The target is a bacterial DUF1425 domain-containing protein: MARRWIMLMLTAVFLAACAGTAPNVLHVQAGPGGLSSKKEEINDRGLARRIAFGEVSIRPLDLGSSMEAQVVLQNTSSRDVVFEYRFIWYDAAGFELSTVTSWIPAGLSGKEARGFKSTAPGPNAVSFRCMVRNLRPLTDTGS

The starting design is a 65-residue minibinder: QNQLDEQHNGFLKIVDKFKKSIRARMAAEGVSDDADIPKYAETDEEVYFMELYEIFLEYRRQQQQ

Backbone model:
């Protein structure tokens, strides 16, 4: 009896810790001719109702050895929000190239759209994921 | 960088509100060192935003190297 309850409680704790906040992801292919495709993966519908992925822009850097991507994120609500984002870059074989993988805090005022930028870590990068999670509205007007 | 701070302007404004609230509490206890701000975060929101602010500052430092 007691061993079964202890094991069930430990299992429940692990499941609760893992049940968290799967990010919403914009998958972008950036081939030699520029942007070739993009696809949204929506894992958090509440986040998607508040933060929309917008236009993707890609430009070469000064020396042509890398690229800079910009993804517009739009707060479609009237409330100021805080969230976390990150970019992960990949080579043609699908290997992750990014060395800085920490989630970065960000905020958008009501109805604000703003470009968020990331520099490819090297010349082999051909795709990236722009990831957003943990939306938190800051006003009590919609409570 | 100016560009990075501009991208995070909405976040930084929110952090500033919590820092001002925490400073007022610190002053009431005779504390004036801004390095102590995270130690005087009391509400769940204050704690959360001070932790996020530390993450942002480390990211900004890495981008400036």
């Amino acid at each position: 009896m007691a061993r079964r309850w202890i094991m069930l409680m430990l299992t429940a704790v692990f499941l609760a810790a893992c049940a968290g906040t799967a990010p919403n992801v914009l998958h972008v292919q950036a081939g030699p001719g520029g942007l070739s495709s993009k696809k949204e993966e929506i894992n958090d519908r509440g986040l998607a109702r508040r933060i929309a992925f917008g236009e993707v822009s890609i430009r070469p850097l000064d020396l042509g050895s890398s690229m800079e991507a910009q993804v517009v994120l739009q707060n479609t609500s009237s409330r100021d929000v805080v969230f976390e984002y990150r970019f992960i870059w990949y080579d043609a074989a699908g290997f992750e190239l990014s060395t800085v993988t920490s989630w970065i805090p960000a905020g958008l005022s009501g109805k604000e759209a703003r470009g968020f930028k990331s520099t490819a870590p090297g010349p082999n990068a051909v795709s990236f994921r722009c990831m957003v999670r943990n939306l938190r509205p800051l006003t009590d007007t919609g409570s | 960088q100016n560009q990075l701070d501009e991208q995070h302007n909405g976040f930084l404004k929110i952090v500033d509100k919590f820092k001002k609230s925490i400073r007022a509490r610190m002053a009431a206890e005779g504390v004036s060192d801004d390095a102590d701000i995270p130690k005087y975060a009391e509400t769940d929101e204050e704690v959360y935003f001070m932790e996020l602010y530390e993450i942002f500052l480390e990211y900004r430092r890495q981008q400036q190297q």

The site is a patch of target strands, including Val82, Tyr85, Ile104 to Ala106 and Arg114 to Lys117, beside a loop carrying Arg136 and Leu138. The binder meets it with helices 1 and 3. Every structure and outcome here is computed, and none has been measured in an experiment.

Below, residues numbered up to 65 are the binder's, and higher numbers are the target's. Each variant is made from the baseline, the best design so far, and compared with it.

Q: The binder's His8, on helix 1, rests against the target's Tyr85, Ile104 and Ala106 and hydrogen-bonds to the Pro105 backbone. Is H8F likely to make the binder stickier?

A: No, it is predicted to be less sticky, so His8 stays. The variant cannot be placed reliably on the target. Phenylalanine keeps a ring but has no nitrogen for that hydrogen bond, which may be the cost.

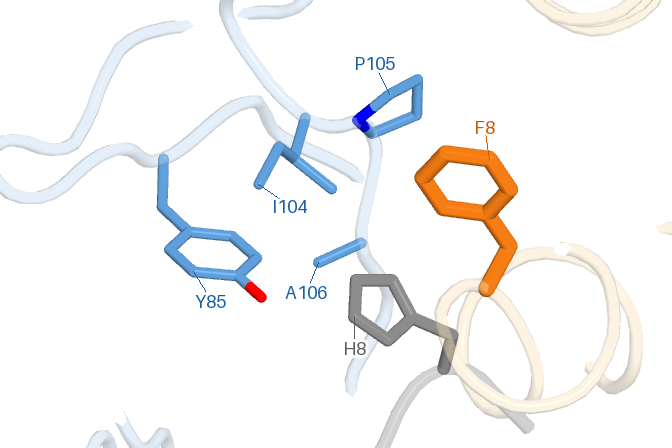
H8F beside Tyr85, Ile104, Pro105 and Ala106, with the old side chain gray, the new one orange and target residues blue. Here and below, any dashes link polar atoms that lie close in one sampled model; the description keeps to bonds found in a majority of the models.

Q: Phe11 on helix 1 touches Pro105 and Ala106, while Ile55 on helix 3 touches Pro105. Would the F11Y and I55Y variant bind less well than the baseline?

A: Yes, far less well in the prediction, and neither substitution is kept. No dependable pose emerges. Either tyrosine could crowd the surface around Pro105, but their effects cannot be separated.

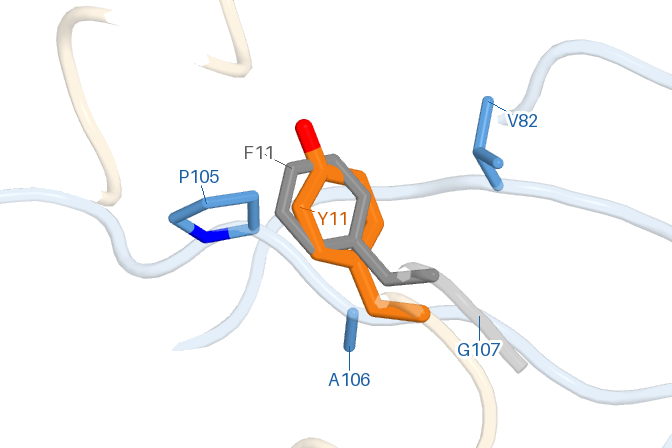
F11Y with target residues Val82, Pro105, Ala106 and Gly107.

Q: Ile14, on helix 1, leans on Leu138 in the target's loop. Is the I14V variant going to bind worse?

A: Yes, predicted binding is worse, so Ile14 remains. The variant's placement is uncertain. Valine is one carbon smaller and may fill this space less well.

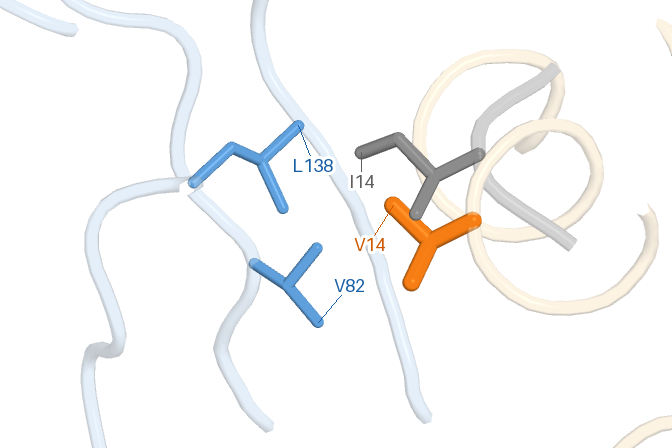
I14V near the target's Val82 and Leu138.

Q: Leu52 and Ile55, on helix 3, both sit against Pro105. Suppose someone swaps in L52M and I55R. Would that be an upgrade for binding?

A: Yes, a predicted upgrade, and the pair joins the baseline. Both new residues still touch Pro105, and Arg55 adds a salt bridge to Glu84 and a hydrogen bond to the Trp103 backbone. These plausibly outweigh the nearby positive charge of Arg133 and His8's lost contact with Ile104, though the flexible methionine may contribute too.

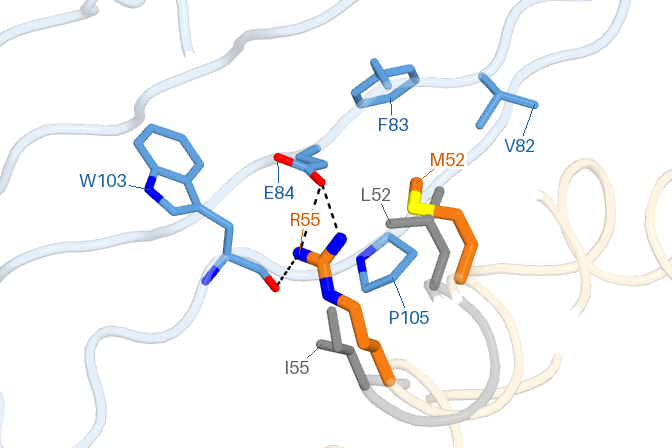
L52M and I55R among the target's Val82, Phe83, Glu84, Trp103 and Pro105.

Q: Ser21, on helix 1, has no lasting contact with the target. Does the S21K variant bind more tightly or more loosely than the baseline?

A: More tightly, as modelled, so S21K is carried forward. Lys21 forms a salt bridge with Asp140 and touches Gly142, probably because it has the reach and charge that serine lacks. Phe18 and Glu45 also gain contacts with this loop, while Ile14 loses Val82 and Phe49 loses Leu138.

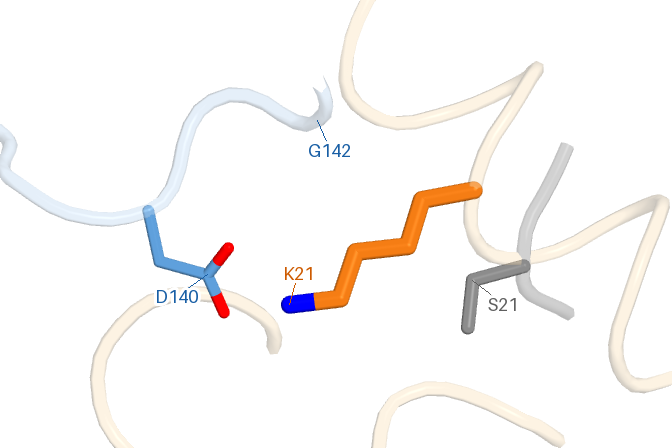
S21K with the target's Asp140 and Gly142.

Q: Tyr48, on helix 3, lies against Arg136. Is Y48F likely to make the binder stickier?

A: No, it is predicted to be far less sticky, and Tyr48 stays. Phe48 still meets Arg136, while Ile14 shifts from Leu138 to Val82 and Gly107. Only a hydroxyl is removed, which suggests that a polar tip matters here, but the contacts do not explain so large a loss.

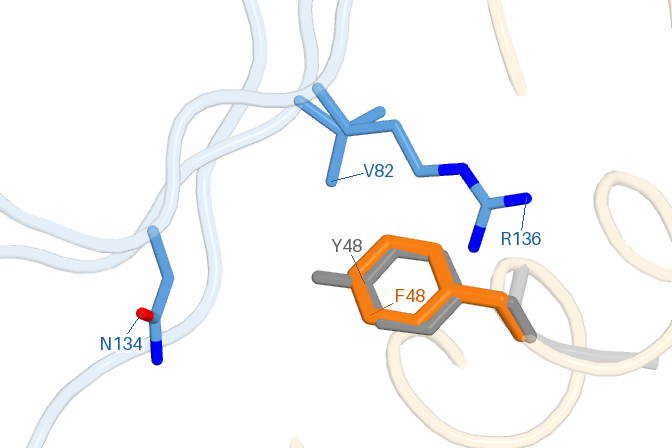
Y48F beside the target's Val82, Asn134 and Arg136.

Q: In this baseline, Ile14 touches Asp80 and Leu138. Would the I14N variant bind less well?

A: Yes, computed binding is much weaker, and the baseline holds. There is no reliable pose to inspect. Asparagine is similar in size but polar, and burying its amide beside Leu138 would probably be costly.

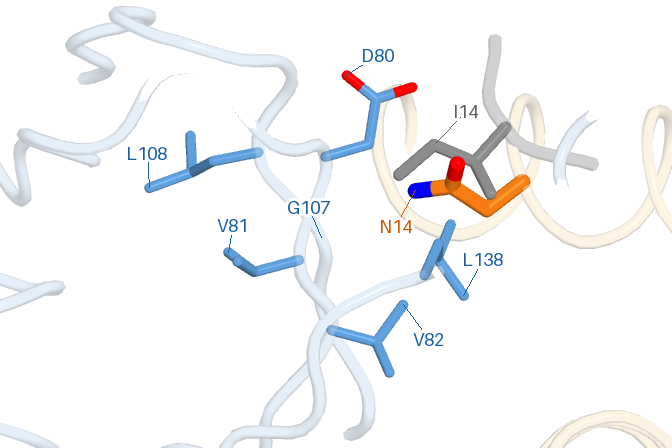
I14N with target residues including Asp80, Val82, Gly107 and Leu138.

Q: Thr43, in a binder loop, only grazes Asp140. Is the T43D variant going to bind worse?

A: Yes, it is expected to bind worse and is dropped. Asp43 makes no consistent contact. The Lys21 salt bridge to Asp140 disappears, as do the contacts of Lys17 with Thr141 and Phe18 with Leu138. The added negative charge may repel Asp140 and unsettle the target's loop.

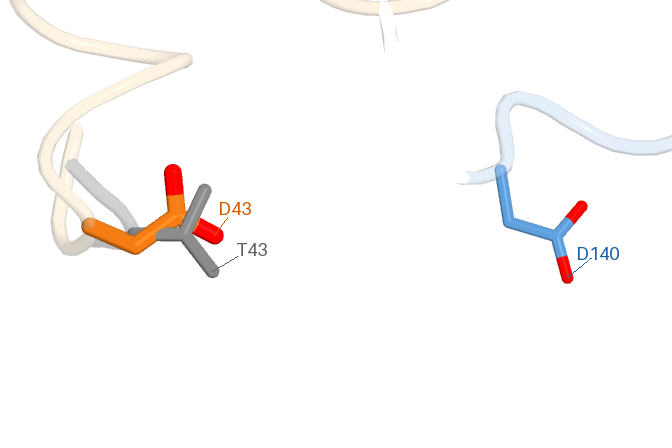
T43D near the target's Asp140.

Q: On helix 1, Lys13 brushes Ser109, and Phe18 rests on Leu138 and Thr141. Suppose K13S and F18L go in together. Would that be an upgrade?

A: No, a large predicted downgrade, so both are left behind. Neither new residue holds a target contact, and Glu45 loses its hydrogen bond to the Asp140 backbone. Leucine may be too short to replace the ring against the loop, although K13S could share the blame.

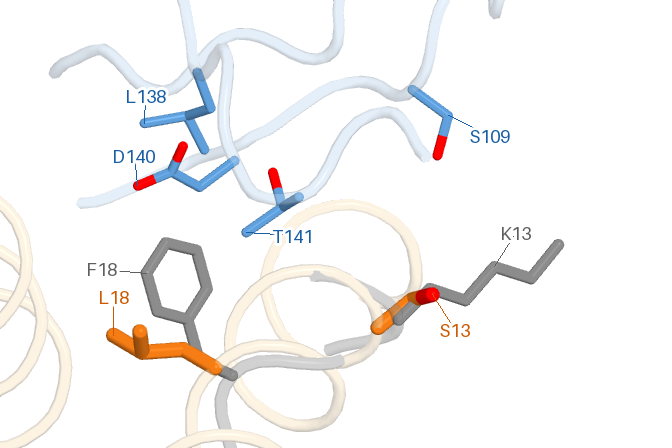
K13S and F18L with the target's Ser109, Leu138, Asp140 and Thr141.

Q: Gln7 on helix 1 touches Phe116 and hydrogen-bonds to Tyr85 and the Lys117 backbone, while Phe56 on helix 3 covers Pro105. With Q7D and F56T, is binding tighter or looser?

A: Much looser, by prediction, and the baseline stands. The variant has no trustworthy pose. Aspartate is shorter than glutamine and lacks its hydrogen bond donor, and threonine offers proline less surface than an aromatic ring does. Either change could be responsible.

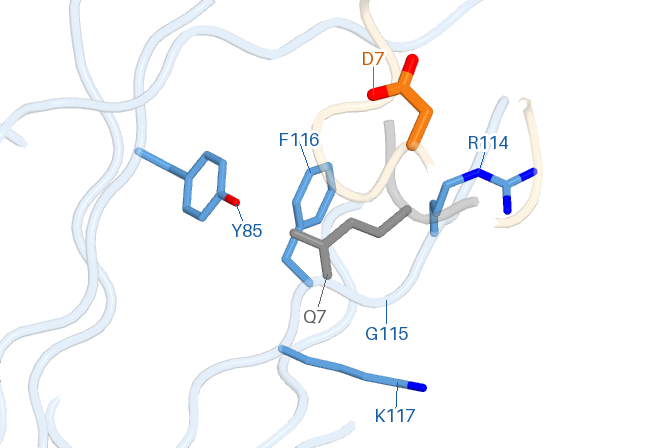
Q7D, laid onto the earlier design's pose, near the target's Tyr85, Phe116 and Lys117.

Q: Ile14 still contacts Asp80 and Leu138. Is I14V likely to make the binder stickier now that the baseline carries S21K, L52M and I55R?

A: No, it is predicted to be far less sticky, so isoleucine stays. Val14 touches Val82 and Leu138, but Gln7 and Phe11 lose their hydrogen bonds to the backbones of Lys117 and Gly107. The smaller side chain may change how helix 1 sits.

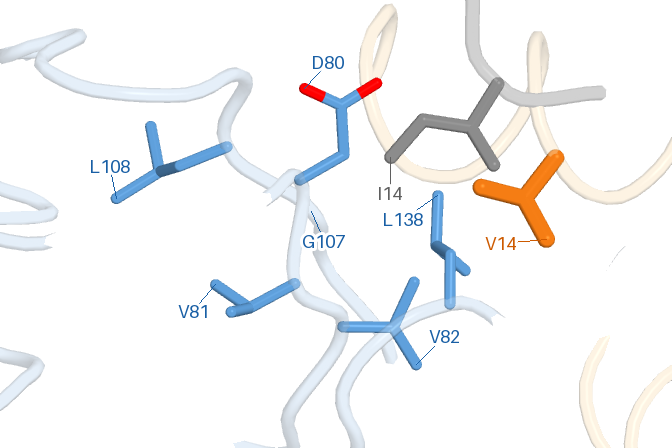
I14V among target residues including Asp80, Val82, Gly107 and Leu138.

Q: Gln7 engages Tyr85, Phe116 and Lys117. Phe11 lies over Ala106 and Gly107, with a hydrogen bond joining its backbone to Gly107's. Would the Q7F and F11N variant bind less well?

A: Yes, far less well as modelled, and it is set aside. Its position on the target is unresolved. Losing Gln7's hydrogen-bonding amide is a plausible cause, but the effect of Asn11 is not isolated.

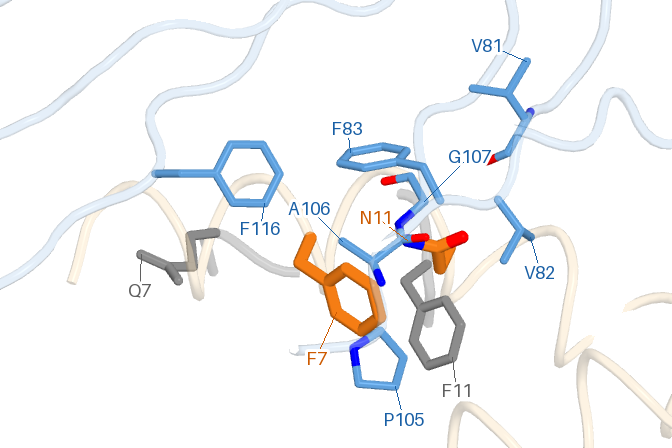
Q7F and F11N, laid onto the earlier design's pose, near target residues including Val82, Ala106, Gly107 and Phe116.

Q: Tyr48's partner is still the positively charged Arg136. Is the Y48D variant going to bind worse?

A: Yes, predicted binding is far worse, and tyrosine stays. No convincing pose is found. An opposite charge looks attractive, but aspartate is probably too short to lie along the arginine as tyrosine can.

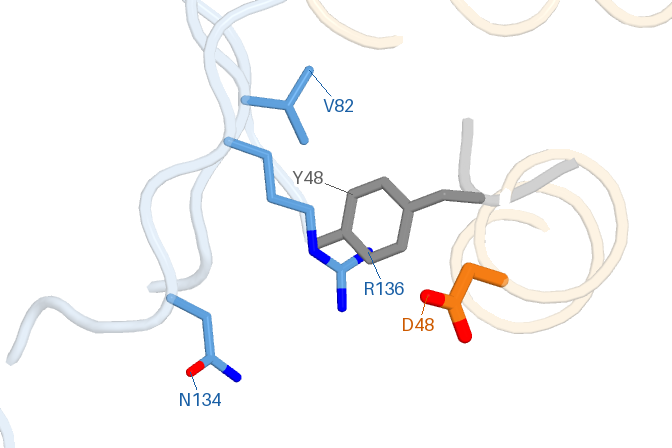
Y48D with the target's Val82, Asn134 and Arg136.

Q: Phe49, on helix 3, presses on Val82. Suppose someone swaps in F49V. Would that be an upgrade?

A: Yes, a large predicted upgrade, and F49V enters the baseline. Val49 touches Leu138, Phe11 gains Val82, and Ile14 trades Leu138 for Val82 and Gly107. Removing the bulky ring seems to let helix 1 settle against the target's strands.

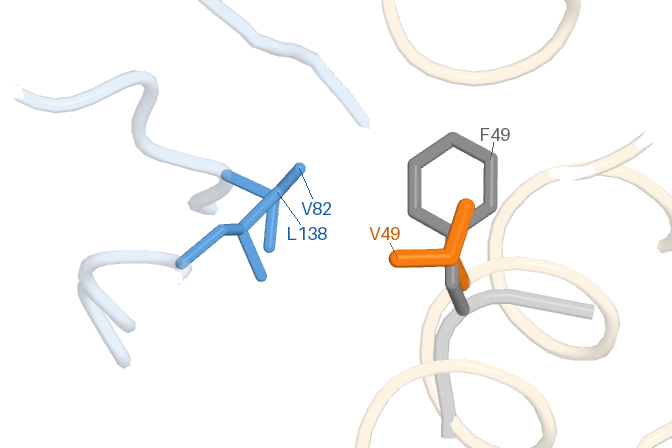
F49V beside the target's Val82 and Leu138.

Q: On helix 1, Gly10 skims Gly107, Ser109, Glu112 and Arg114, and Phe18 meets Leu138 and Asp140. Does the G10P and F18M variant bind more tightly or more loosely?

A: More loosely, according to the prediction, so neither is kept. Pro10 contacts Leu108, Glu112 and Arg114, but Met18 has no stable partner, and Gln7 loses Tyr85 and Phe116. Proline may distort the helix, the loop may need Phe18's ring, or both.

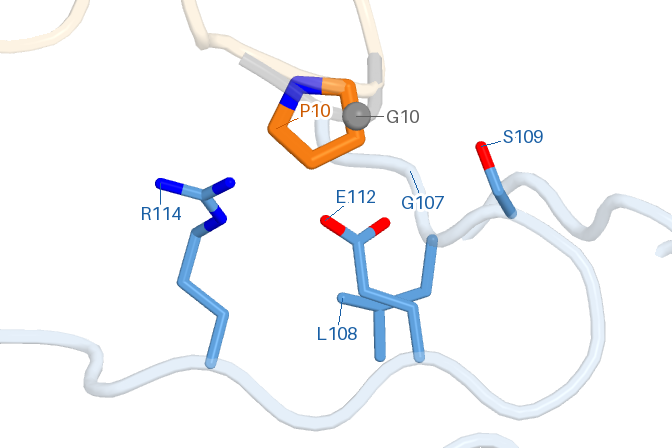
G10P with the target's Gly107, Leu108, Ser109, Glu112 and Arg114.

Q: Phe11 now covers Val82, Ala106 and Gly107 and keeps its backbone bond, while Tyr48 touches Val82 and Arg136. Are F11Y and Y48Q likely to make the binder stickier?

A: No, the pair is predicted to be far less sticky and is discarded. No pose is dependable. An extra hydroxyl may crowd position 11, and glutamine may lack the reach needed at 48, but neither is tested alone.

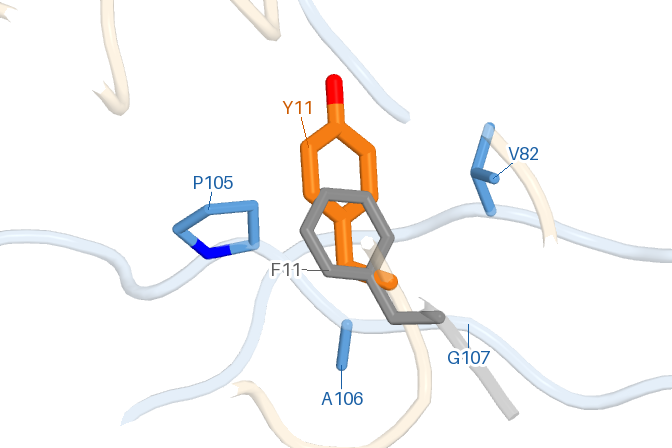
F11Y near the target's Val82, Pro105, Ala106 and Gly107.

Q: Asn9, on helix 1, makes glancing contact with Arg114, and Tyr48 rests on Val82 and Arg136. Would the N9R and Y48R variant bind less well?

A: No, about as well in the prediction, and the baseline is unchanged. Arg9 sits near Arg114 and Arg48 lies against Arg136, both pairing like charges. Arginine's length and flat, polar tip may stand in for tyrosine, though the substitutions could also offset each other.

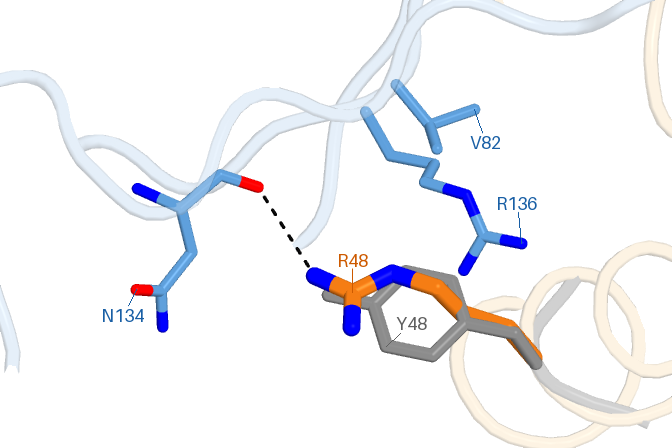
Y48R beside the target's Val82, Asn134 and Arg136.

Q: Phe11 contacts Val82, Ala106 and Gly107. Is the F11T variant going to bind worse?

A: No, computed binding is about equal, and Phe11 stays. Thr11 keeps the Ala106 contact and the backbone bond to Gly107, and adds a hydrogen bond to that same backbone. This may make up for the missing ring and for His8's lost bond to Pro105.

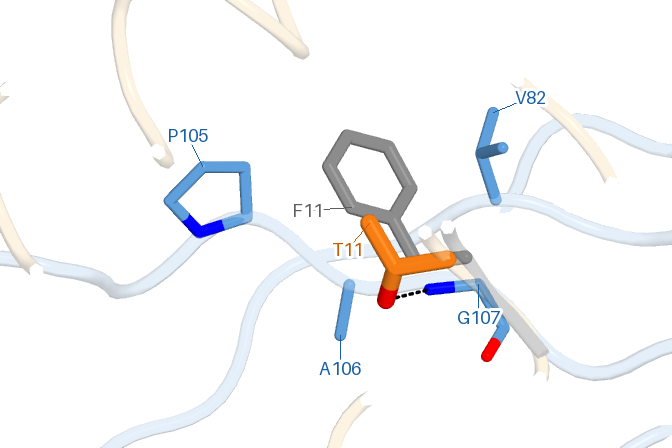
F11T with the target's Val82, Pro105, Ala106 and Gly107.

Q: Lys17, on helix 1, forms a salt bridge with Asp80 and touches Thr141. Suppose K17S goes in. Would that be an upgrade?

A: No, the prediction is more of a wash, so Lys17 remains. Ser17 only brushes Thr141 and Gly142. The salt bridge may be worth little, as is common where water competes for the charges.

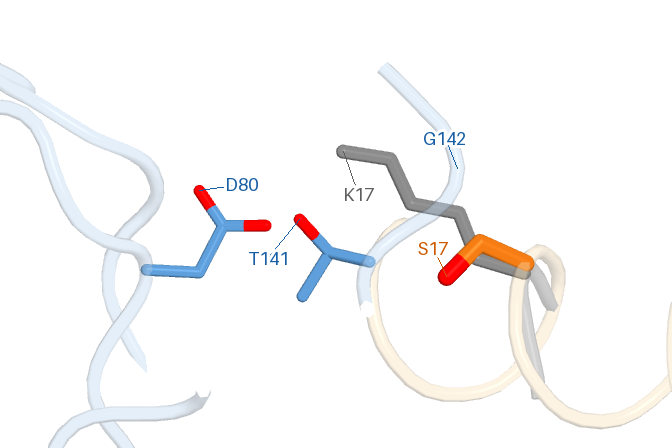
K17S near the target's Asp80, Thr141 and Gly142.

The best design overall carries S21K, F49V, L52M and I55R, and is predicted to bind far better than the start: QNQLDEQHNGFLKIVDKFKKKIRARMAAEGVSDDADIPKYAETDEEVYVMEMYERFLEYRRQQQQ

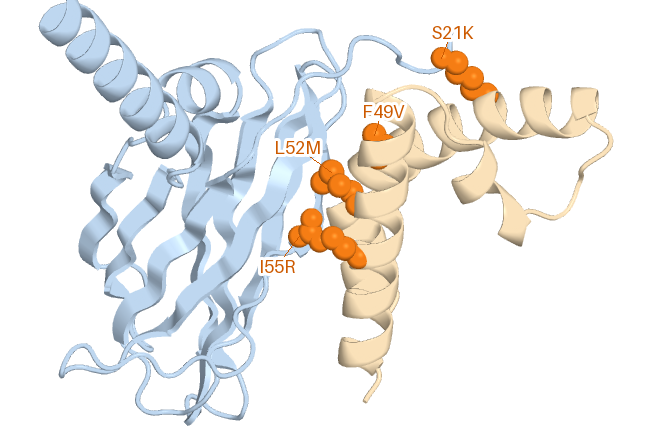
The final complex, with the target pale blue, the binder pale orange and side chains that differ from the start as orange spheres.

For this target, the predictions favor a binder that holds both the strands and the neighboring loop. On helix 1, that means hydrogen-bonding side chains near Tyr85: histidine at 8 and probably glutamine at 7. Position 11 accepts phenylalanine or threonine over Ala106 and Gly107, while position 14 prefers isoleucine to valine or asparagine. Toward the loop, lysine at 21 pairs with Asp140, and phenylalanine at 18 appears useful against Leu138. The charge at 17 seems dispensable.

On helix 3, the predictions favor a long side chain with a polar tip at 48 to lie along Arg136, either tyrosine or possibly arginine, and a small hydrophobic one at 49. Methionine at 52 and arginine at 55 are favored as a pair, joining Phe56 around Pro105 while the arginine reaches Glu84.

The predictions argue against aspartate at 43 or 48 and phenylalanine at 8, 48 or 49. Proline at 10, tyrosine at 11 or 55, asparagine at 11 and threonine at 56 also deserve caution, although each appears only alongside another substitution.